Interviewer: The target is Ficolin-1-like, from the nasuta subgroup: MASFFLGLDKIHALTTEFSQELLVILEDFQGTEVFEKYERFAIADEDELYALNTLTPGSGTAGDSLIHNKFYNFSTYDRDNDASDKNCAEERKGAWWYKNCTRAQFTGIYNGTSSLGIYWSEFRNKTSLKKTIMMIRPRKISYIDDD

The starting nanobody, numbered sequentially along its chain, is: QVQLQESGGGLVAAGGSLRLSCAASGNTFNINAMGWYRQAPGKERELVASINILGFTNYADSVKGRFTISRDNAKNTVYLAMASLKPEDTAVYYCAALKSDYYIIVVSSDGVYNYWGQGTQVTVSS

Structure prediction before any mutation:
Amino acid sequence: MASFFLGLDKIHALTTEFSQELLVILEDFQGTEVFEKYERFAIADEDELYALNTLTPGSGTAGDSLIHNKFYNFSTYDRDNDASDKNCAEERKGAWWYKNCTRAQFTGIYNGTSSLGIYWSEFRNKTSLKKTIMMIRPRKISYIDDD
Amino acid sequence: QVQLQESGGGLVAAGGSLRLSCAASGNTFNINAMGWYRQAPGKERELVASINILGFTNYADSVKGRFTISRDNAKNTVYLAMASLKPEDTAVYYCAALKSDYYIIVVSSDGVYNYWGQGTQVTVSS
């Protein structure tokens, strides 16, 4: 089952126009729902390989399985931009900000096995999840000096 | 409070085409994604297609190349154009919508929608 993924150019444009917070929502097959929130999230443009260049530490009930991929480029099966000698996207059947490779992906095989699935290591390890959502909204801008 | 009304179902011969419509009404502010699910008798409801407010689409493998989802944001209406229909496509088709303050950028799977329609029957005869 292919994952829904907003186009990278659109994600870059949205996260560049306004500072965005990221909300991650996860549900396992037993109905347990958890979340992780990131106060700032942004990706670079195509010239910088859509790198995950802005991500604050996560907070919430899921644990943070995305921070590991901060500063890494976006990879697909036909564009190997990861930090590994192998093509993580091809091996994991996904498209993600792979390092060597990842602790989470939402673009794997639905109900896939082990590292081929849709998972978040800090919540249920590599056991496939029933629902995973990444979504953004503009932050309330109360001050300017923000890391 | 969002109400979803499906239309356009019916009986069609194998190889034929149908176009489903789903109109959202009520408090339609921040409907950021809509989709179509189907349920055949004795089976689990499954995702067919989805589309977010920015136009990004997703399809079940079983319908790729045959079905097209589209959205008219001004009318809060989503459409499913179904072509090359097979008897296996016989099901009740449900419209679903996600009302949220957030824009969805990645969704892995089913079950993120918080509003559902009553369904419209599609029957494909051989």
């Amino acid at each position: 089952m292919a994952s829904f993924f907003l186009g990278l150019d659109k994600i870059h444009a949205l996260t560049t126009e306004f500072s965005q917070e990221l909300l991650v929502i996860l549900e396992d097959f037993q109905g347990t729902e958890v979340f992780e929130k990131y106060e700032r999230f942004a990706i670079a443009d195509e010239d910088e390989l859509y790198a995950l260049n802005t991500l604050t530490p996560g907070s919430g009930t899921a644990g943070d399985s995305l921070i590991h991929n901060k500063f890494y480029n976006f990879s697909t099966y036909d564009r190997d931009n990861d930090a590994s000698d192998k093509n993580c996207a091809e091996e994991r059947k996904g498209a993600w900000w792979y390092k060597n490779c990842t602790r989470a992906q939402f673009t794997g095989i639905y109900n896939g096995t082990s590292s081929l699935g849709i998972y978040w290591s800090e919540f249920r390890n590599k056991t496939s999840l029933k629902k995973t959502i990444m979504m953004i909204r503009p932050r309330k801008i109360s001050y300017i000096d923000d890391d | 409070q969002v109400q979803l009304q499906e239309s356009g179902g019916g009986l069609v011969a194998a190889g034929g085409s149908l176009r489903l419509s789903c109109a959202a009404s009520g408090n339609t502010f921040n409907i950021n994604a809509m989709g179509w699910y189907r349920q055949a008798p004795g089976k689990e409801r499954e995702l067919v297609a989805s589309i977010n407010i920015l136009g990004f689409t997703n399809y079940a493998d079983s319908v790729k190349g045959r079905f097209t989802i589209s959205r008219d944001n001004a009318k809060n209406t989503v459409y499913l154009a179904m072509a090359s229909l097979k008897p296996e496509d016989t099901a009740v088709y449900y419209c679903a919508a996600l009302k949220s303050d957030y824009y969805i950028i990645v969704v892995s799977s089913d079950g993120v929608y918080n509003y559902w329609g009553q369904g419209t029957q599609v029957t494909v005869s051989s």

Designer: Every structure and outcome here is predicted rather than measured.

Interviewer: The first step is G111R, at a CDR3 glycine that grazes target K131. Would it make the binder better?

Designer: Probably not; predicted binding looks unchanged, so glycine stays. Arginine rests against target K130, where repulsion between positive charges may cancel the added contact.

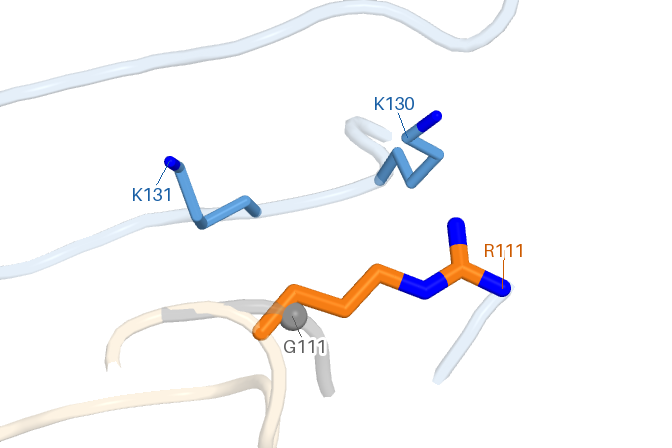
G111R near target K130 and K131, with the old residue gray, the new orange and target residues blue. Only one of the repeated predictions is pictured each time, with dashes for its possible hydrogen bonds; the text follows the consensus of the predictions, so the two can differ.

Interviewer: Next is V106I+S108F in CDR3. V106 contacts target F5, F106 and M134; S108 touches target I118 and hydrogen-bonds to T132. Is this worse than the parent sequence?

Designer: Yes, it is predicted to bind worse, and both edits are dropped. No reliable binding arrangement emerges. Extra bulk may crowd the site, but neither edit can be blamed alone.

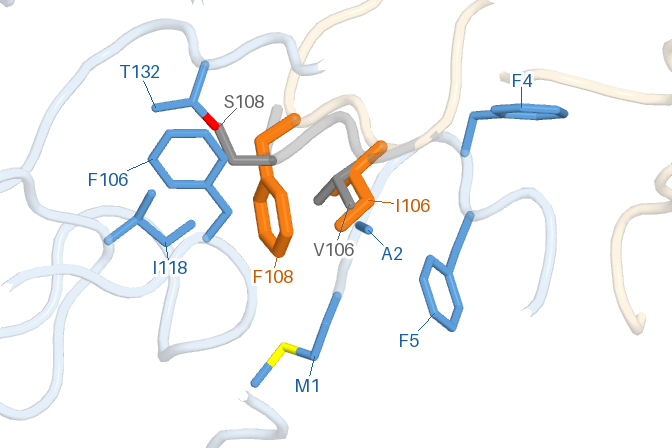
V106I+S108F with target F5, F106, I118 and T132.

Interviewer: Y102 in CDR3 hydrogen-bonds to target E21 and R137 and lies against L23, M135 and I136. Does Y102D sacrifice binding strength?

Designer: No, modelled strength is preserved, though without a gain tyrosine stays. Aspartate only brushes target I136 and R137. The binder shifts, losing some backbone bonds, but its Y103 takes over target E21, L23 and M135, which may compensate.

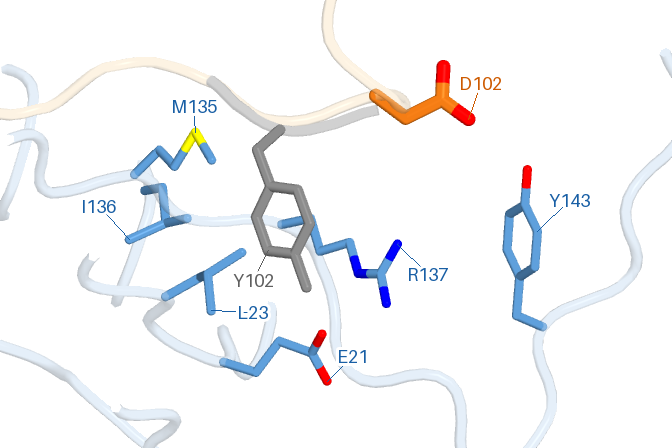
Y102D with target E21, L23, M135, I136 and R137.

Interviewer: F56 in CDR2 touches target L6, while Y103 pairs its backbone with target I136. Could you help me understand how F56I+Y103I affects recognition?

Designer: Predicted recognition improves, and both edits join the parent sequence. I56 reaches target K10 as well as L6, and I103 keeps the backbone bond, which needs no aromatic ring. The smaller side chains may fit better, but their contributions aren't separated.

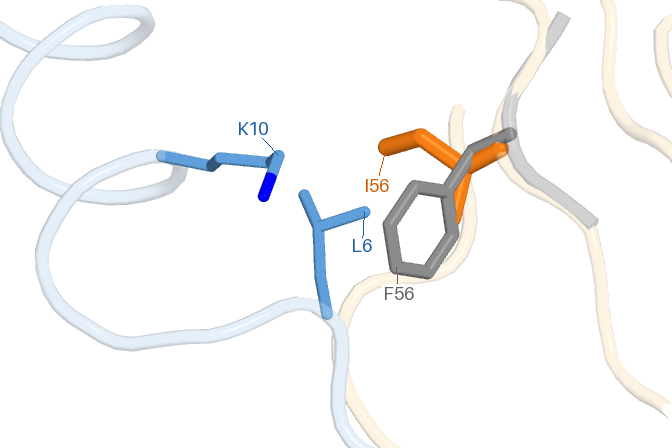
F56I beside target L6 and K10, with the old binder laid onto the new pose.

Interviewer: L54 in CDR2 contacts target L14, and I104 in CDR3 sits against target F4, I133 and M135. Would L54T+I104D make the binder better?

Designer: Probably not; the prediction is worse, so neither is kept. T54 skims target L6 and K10, and D104 makes only glancing contacts. Trading hydrophobic packing for polar groups is the likely cost.

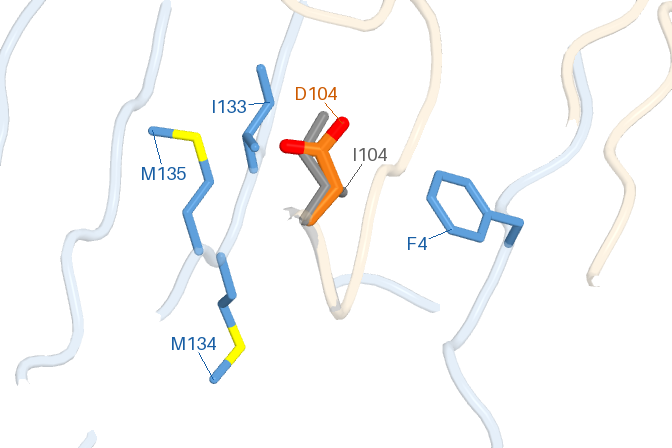
I104D with target F4, I133, M134 and M135.

Interviewer: S108 touches target I118 and bonds to T132 through both backbone and hydroxyl. Is the binder worse after S108V?

Designer: Yes, it is expected to bind worse, so serine stays. Valine keeps the backbone pairing and contacts target Y110 and I118, which apparently doesn't repay the lost hydroxyl bonds.

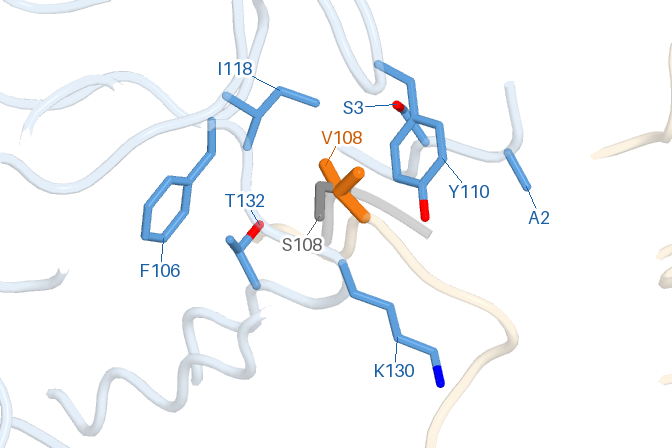
S108V with target Y110, I118 and T132.

Interviewer: V107 in CDR3 leans on target F4 and makes backbone hydrogen bonds with S3 and F4. Does V107P sacrifice strength?

Designer: No, computed strength improves, and proline is adopted. It still contacts target F4, but those backbone bonds go, as does the one from binder I105 to target L6. CDR2 resettles, with L54 gaining a backbone hydrogen bond to target K10. Proline may stiffen the loop in a favorable shape.

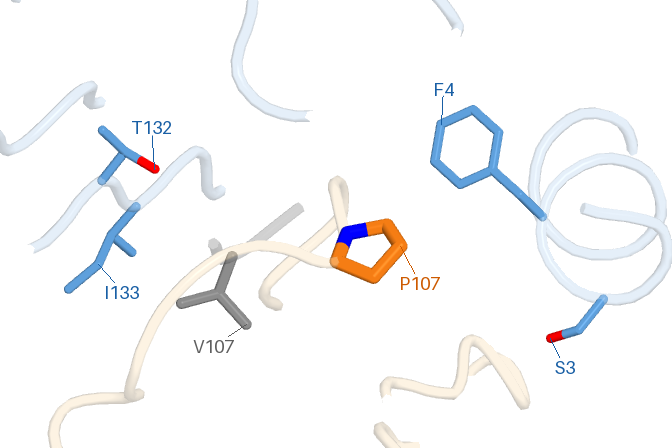
V107P with target S3, F4, T132 and I133.

Interviewer: D110 in CDR3 lies against target K131. I wonder what D110Y does to recognition.

Designer: It looks essentially the same in the prediction, so aspartate remains. Tyrosine also meets target K131, suggesting this contact doesn't depend on a negative charge.

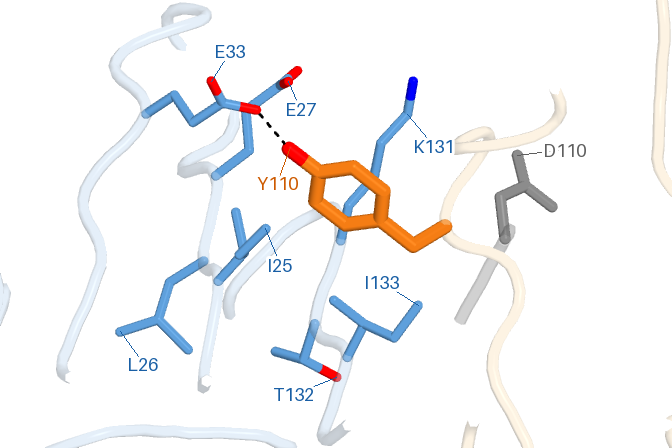
D110Y with target E27, E33, K131 and I133.

Interviewer: I105 in CDR3 nestles among target I11, F41, M134 and I136, pairing its backbone with M134. Would I105L make the binder better?

Designer: Probably not; modelled binding looks unchanged, and isoleucine stays. Leucine makes the same contacts, as seems reasonable for an equally large hydrophobic side chain.

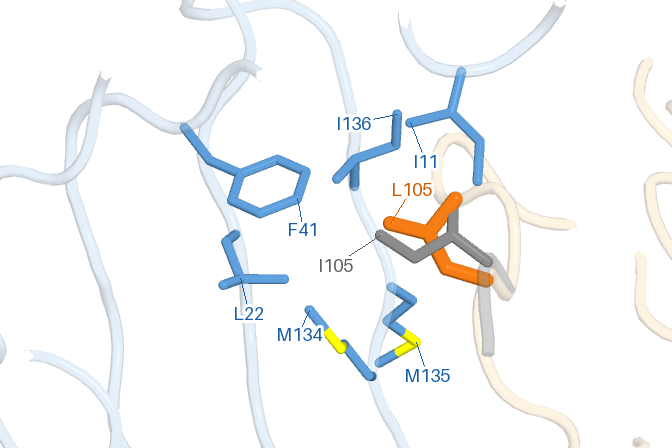
I105L with target I11, F41, M134 and I136.

Interviewer: L54 now contacts target K10 and L14, and I104 touches target M135. Is L54F+I104K worse than the parent sequence?

Designer: Yes, predicted binding is far worse, and the pair is discarded. The binder can't be placed with confidence. A bulky ring or a charge against hydrophobic surface could each be responsible.

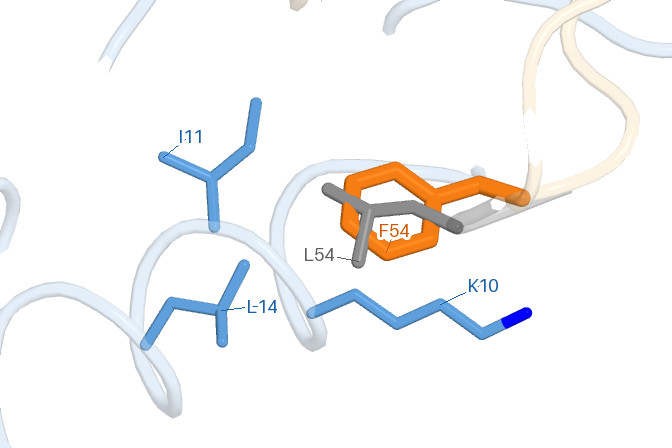
L54F with target K10, I11 and L14.

Interviewer: P107 rests on target F4. Does P107A sacrifice strength?

Designer: Yes, predicted strength falls, so proline stays. Alanine restores the backbone bond to target F4, and I105 regains its bond to target L6. However, position 107 stops packing against F4, and L54 loses its bond to target K10. Since valine also packs there yet trails proline, loop shape probably matters.

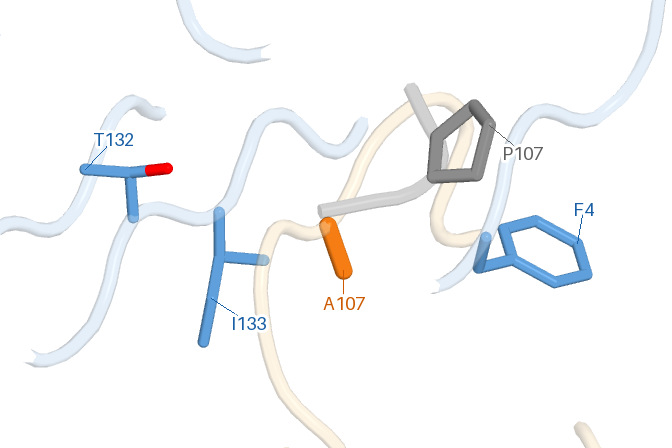
P107A with target F4, T132 and I133.

Interviewer: With P107 in place, S108 only brushes target T132 and I133. Can you explain how S108V affects recognition now?

Designer: Modelled recognition improves, and valine is carried forward. It has no stable target contact, though L54 gains one with target I11, so the contacts hardly explain the benefit. Serine's bonds to target T132 are already gone, which probably removes the earlier penalty.

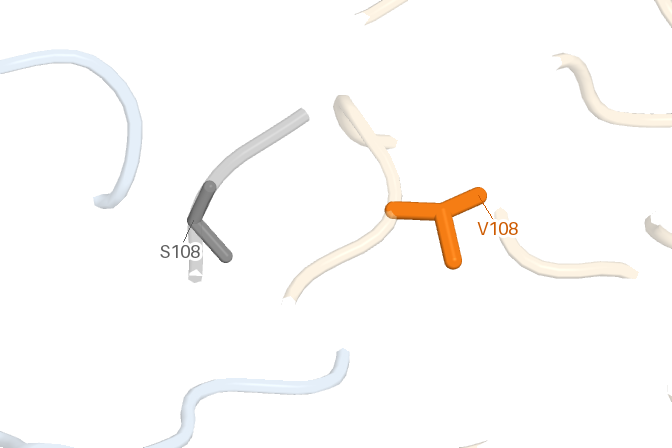
S108V with the old binder laid onto the new pose and no target residue close enough to draw.

Interviewer: I56 now touches target F4, while I105 still sits among target I11, F41, M134 and I136. Would I56F+I105L make the binder better?

Designer: Probably not; it looks far worse in the prediction, and neither is kept. F56 contacts target F4 and G7, L105 keeps the same partners, and I103 reaches target L14. These added contacts don't account for the decline.

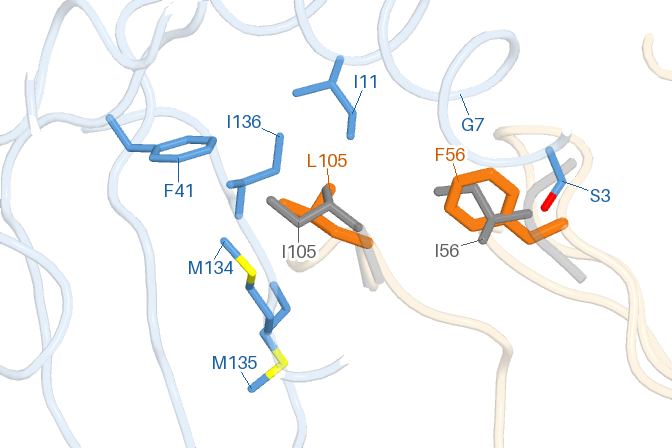
I56F+I105L with target G7, I11, F41, M134 and I136.

Interviewer: Take I105L alone, in that same hydrophobic pocket. Is the binder worse than the parent sequence?

Designer: Yes, it is predicted to bind worse, so isoleucine remains. The unchanged contacts offer no explanation. Leucine is tolerated before S108V, so the loop may now be more sensitive to side-chain branching. The larger loss with I56F+I105L suggests that phenylalanine adds its own cost.

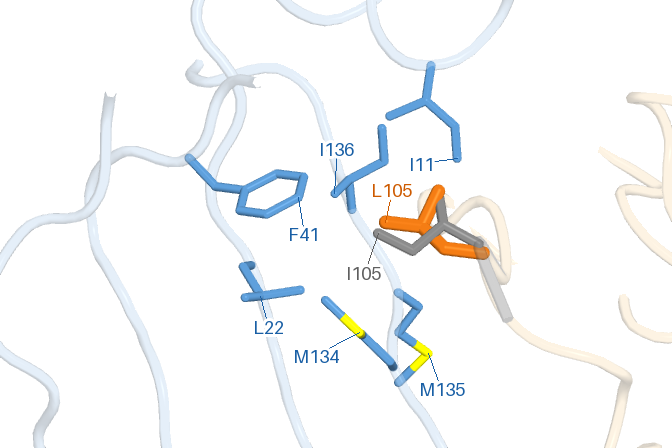
I105L with target I11, L22, F41, M134 and I136.

Interviewer: I104 now lies against target I133. Does I104D sacrifice strength?

Designer: Yes, expected strength drops sharply, and the edit is rejected. Aspartate merely skims target I133, M134 and M135. It probably loses packing while placing a charge where nothing balances it.

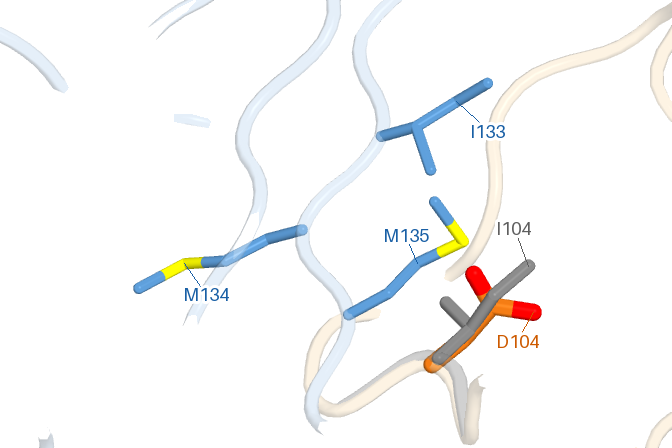
I104D with target I133, M134 and M135.

Interviewer: Which design comes out best?

Designer: The one carrying F56I+Y103I+V107P+S108V. It is predicted to bind far better than the start, with moderate confidence in its interface: QVQLQESGGGLVAAGGSLRLSCAASGNTFNINAMGWYRQAPGKERELVASINILGITNYADSVKGRFTISRDNAKNTVYLAMASLKPEDTAVYYCAALKSDYIIIVPVSDGVYNYWGQGTQVTVSS

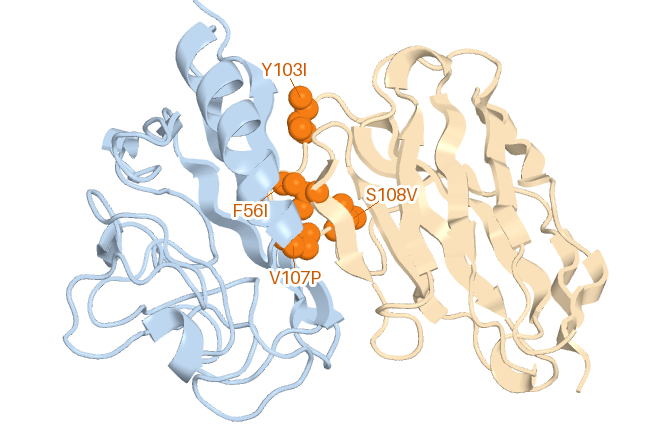
The final complex, with the target pale blue, the binder pale orange and side chains differing from the start as orange spheres.

Interviewer: What does this target want from a binder?

Designer: The predictions favor a largely hydrophobic CDR3 running along the target's T132 to R137 strand, held by backbone bonds from binder I103 and I105. Isoleucine is the safer choice at 105, facing target I11, F41, M134 and I136. Binder I104 and V112 cover target I133, while V106 meets target F106 and M134. Y102 bonds to target E21 and R137, though a neighboring tyrosine can apparently compensate for its loss.

They also favor proline at 107 against target F4, and valine at 108 only once that proline is present. In CDR2, aliphatic L54 and I56 contact the target's N-terminal region, where T57 hydrogen-bonds to target S3. The edits at binder 110 and 111 bring no predicted gain.

The clearest thing to avoid is aspartate at 104. Lysine there, added bulk at 106 and 108, and phenylalanine at 54 or 56 also look risky, though that evidence comes from paired edits.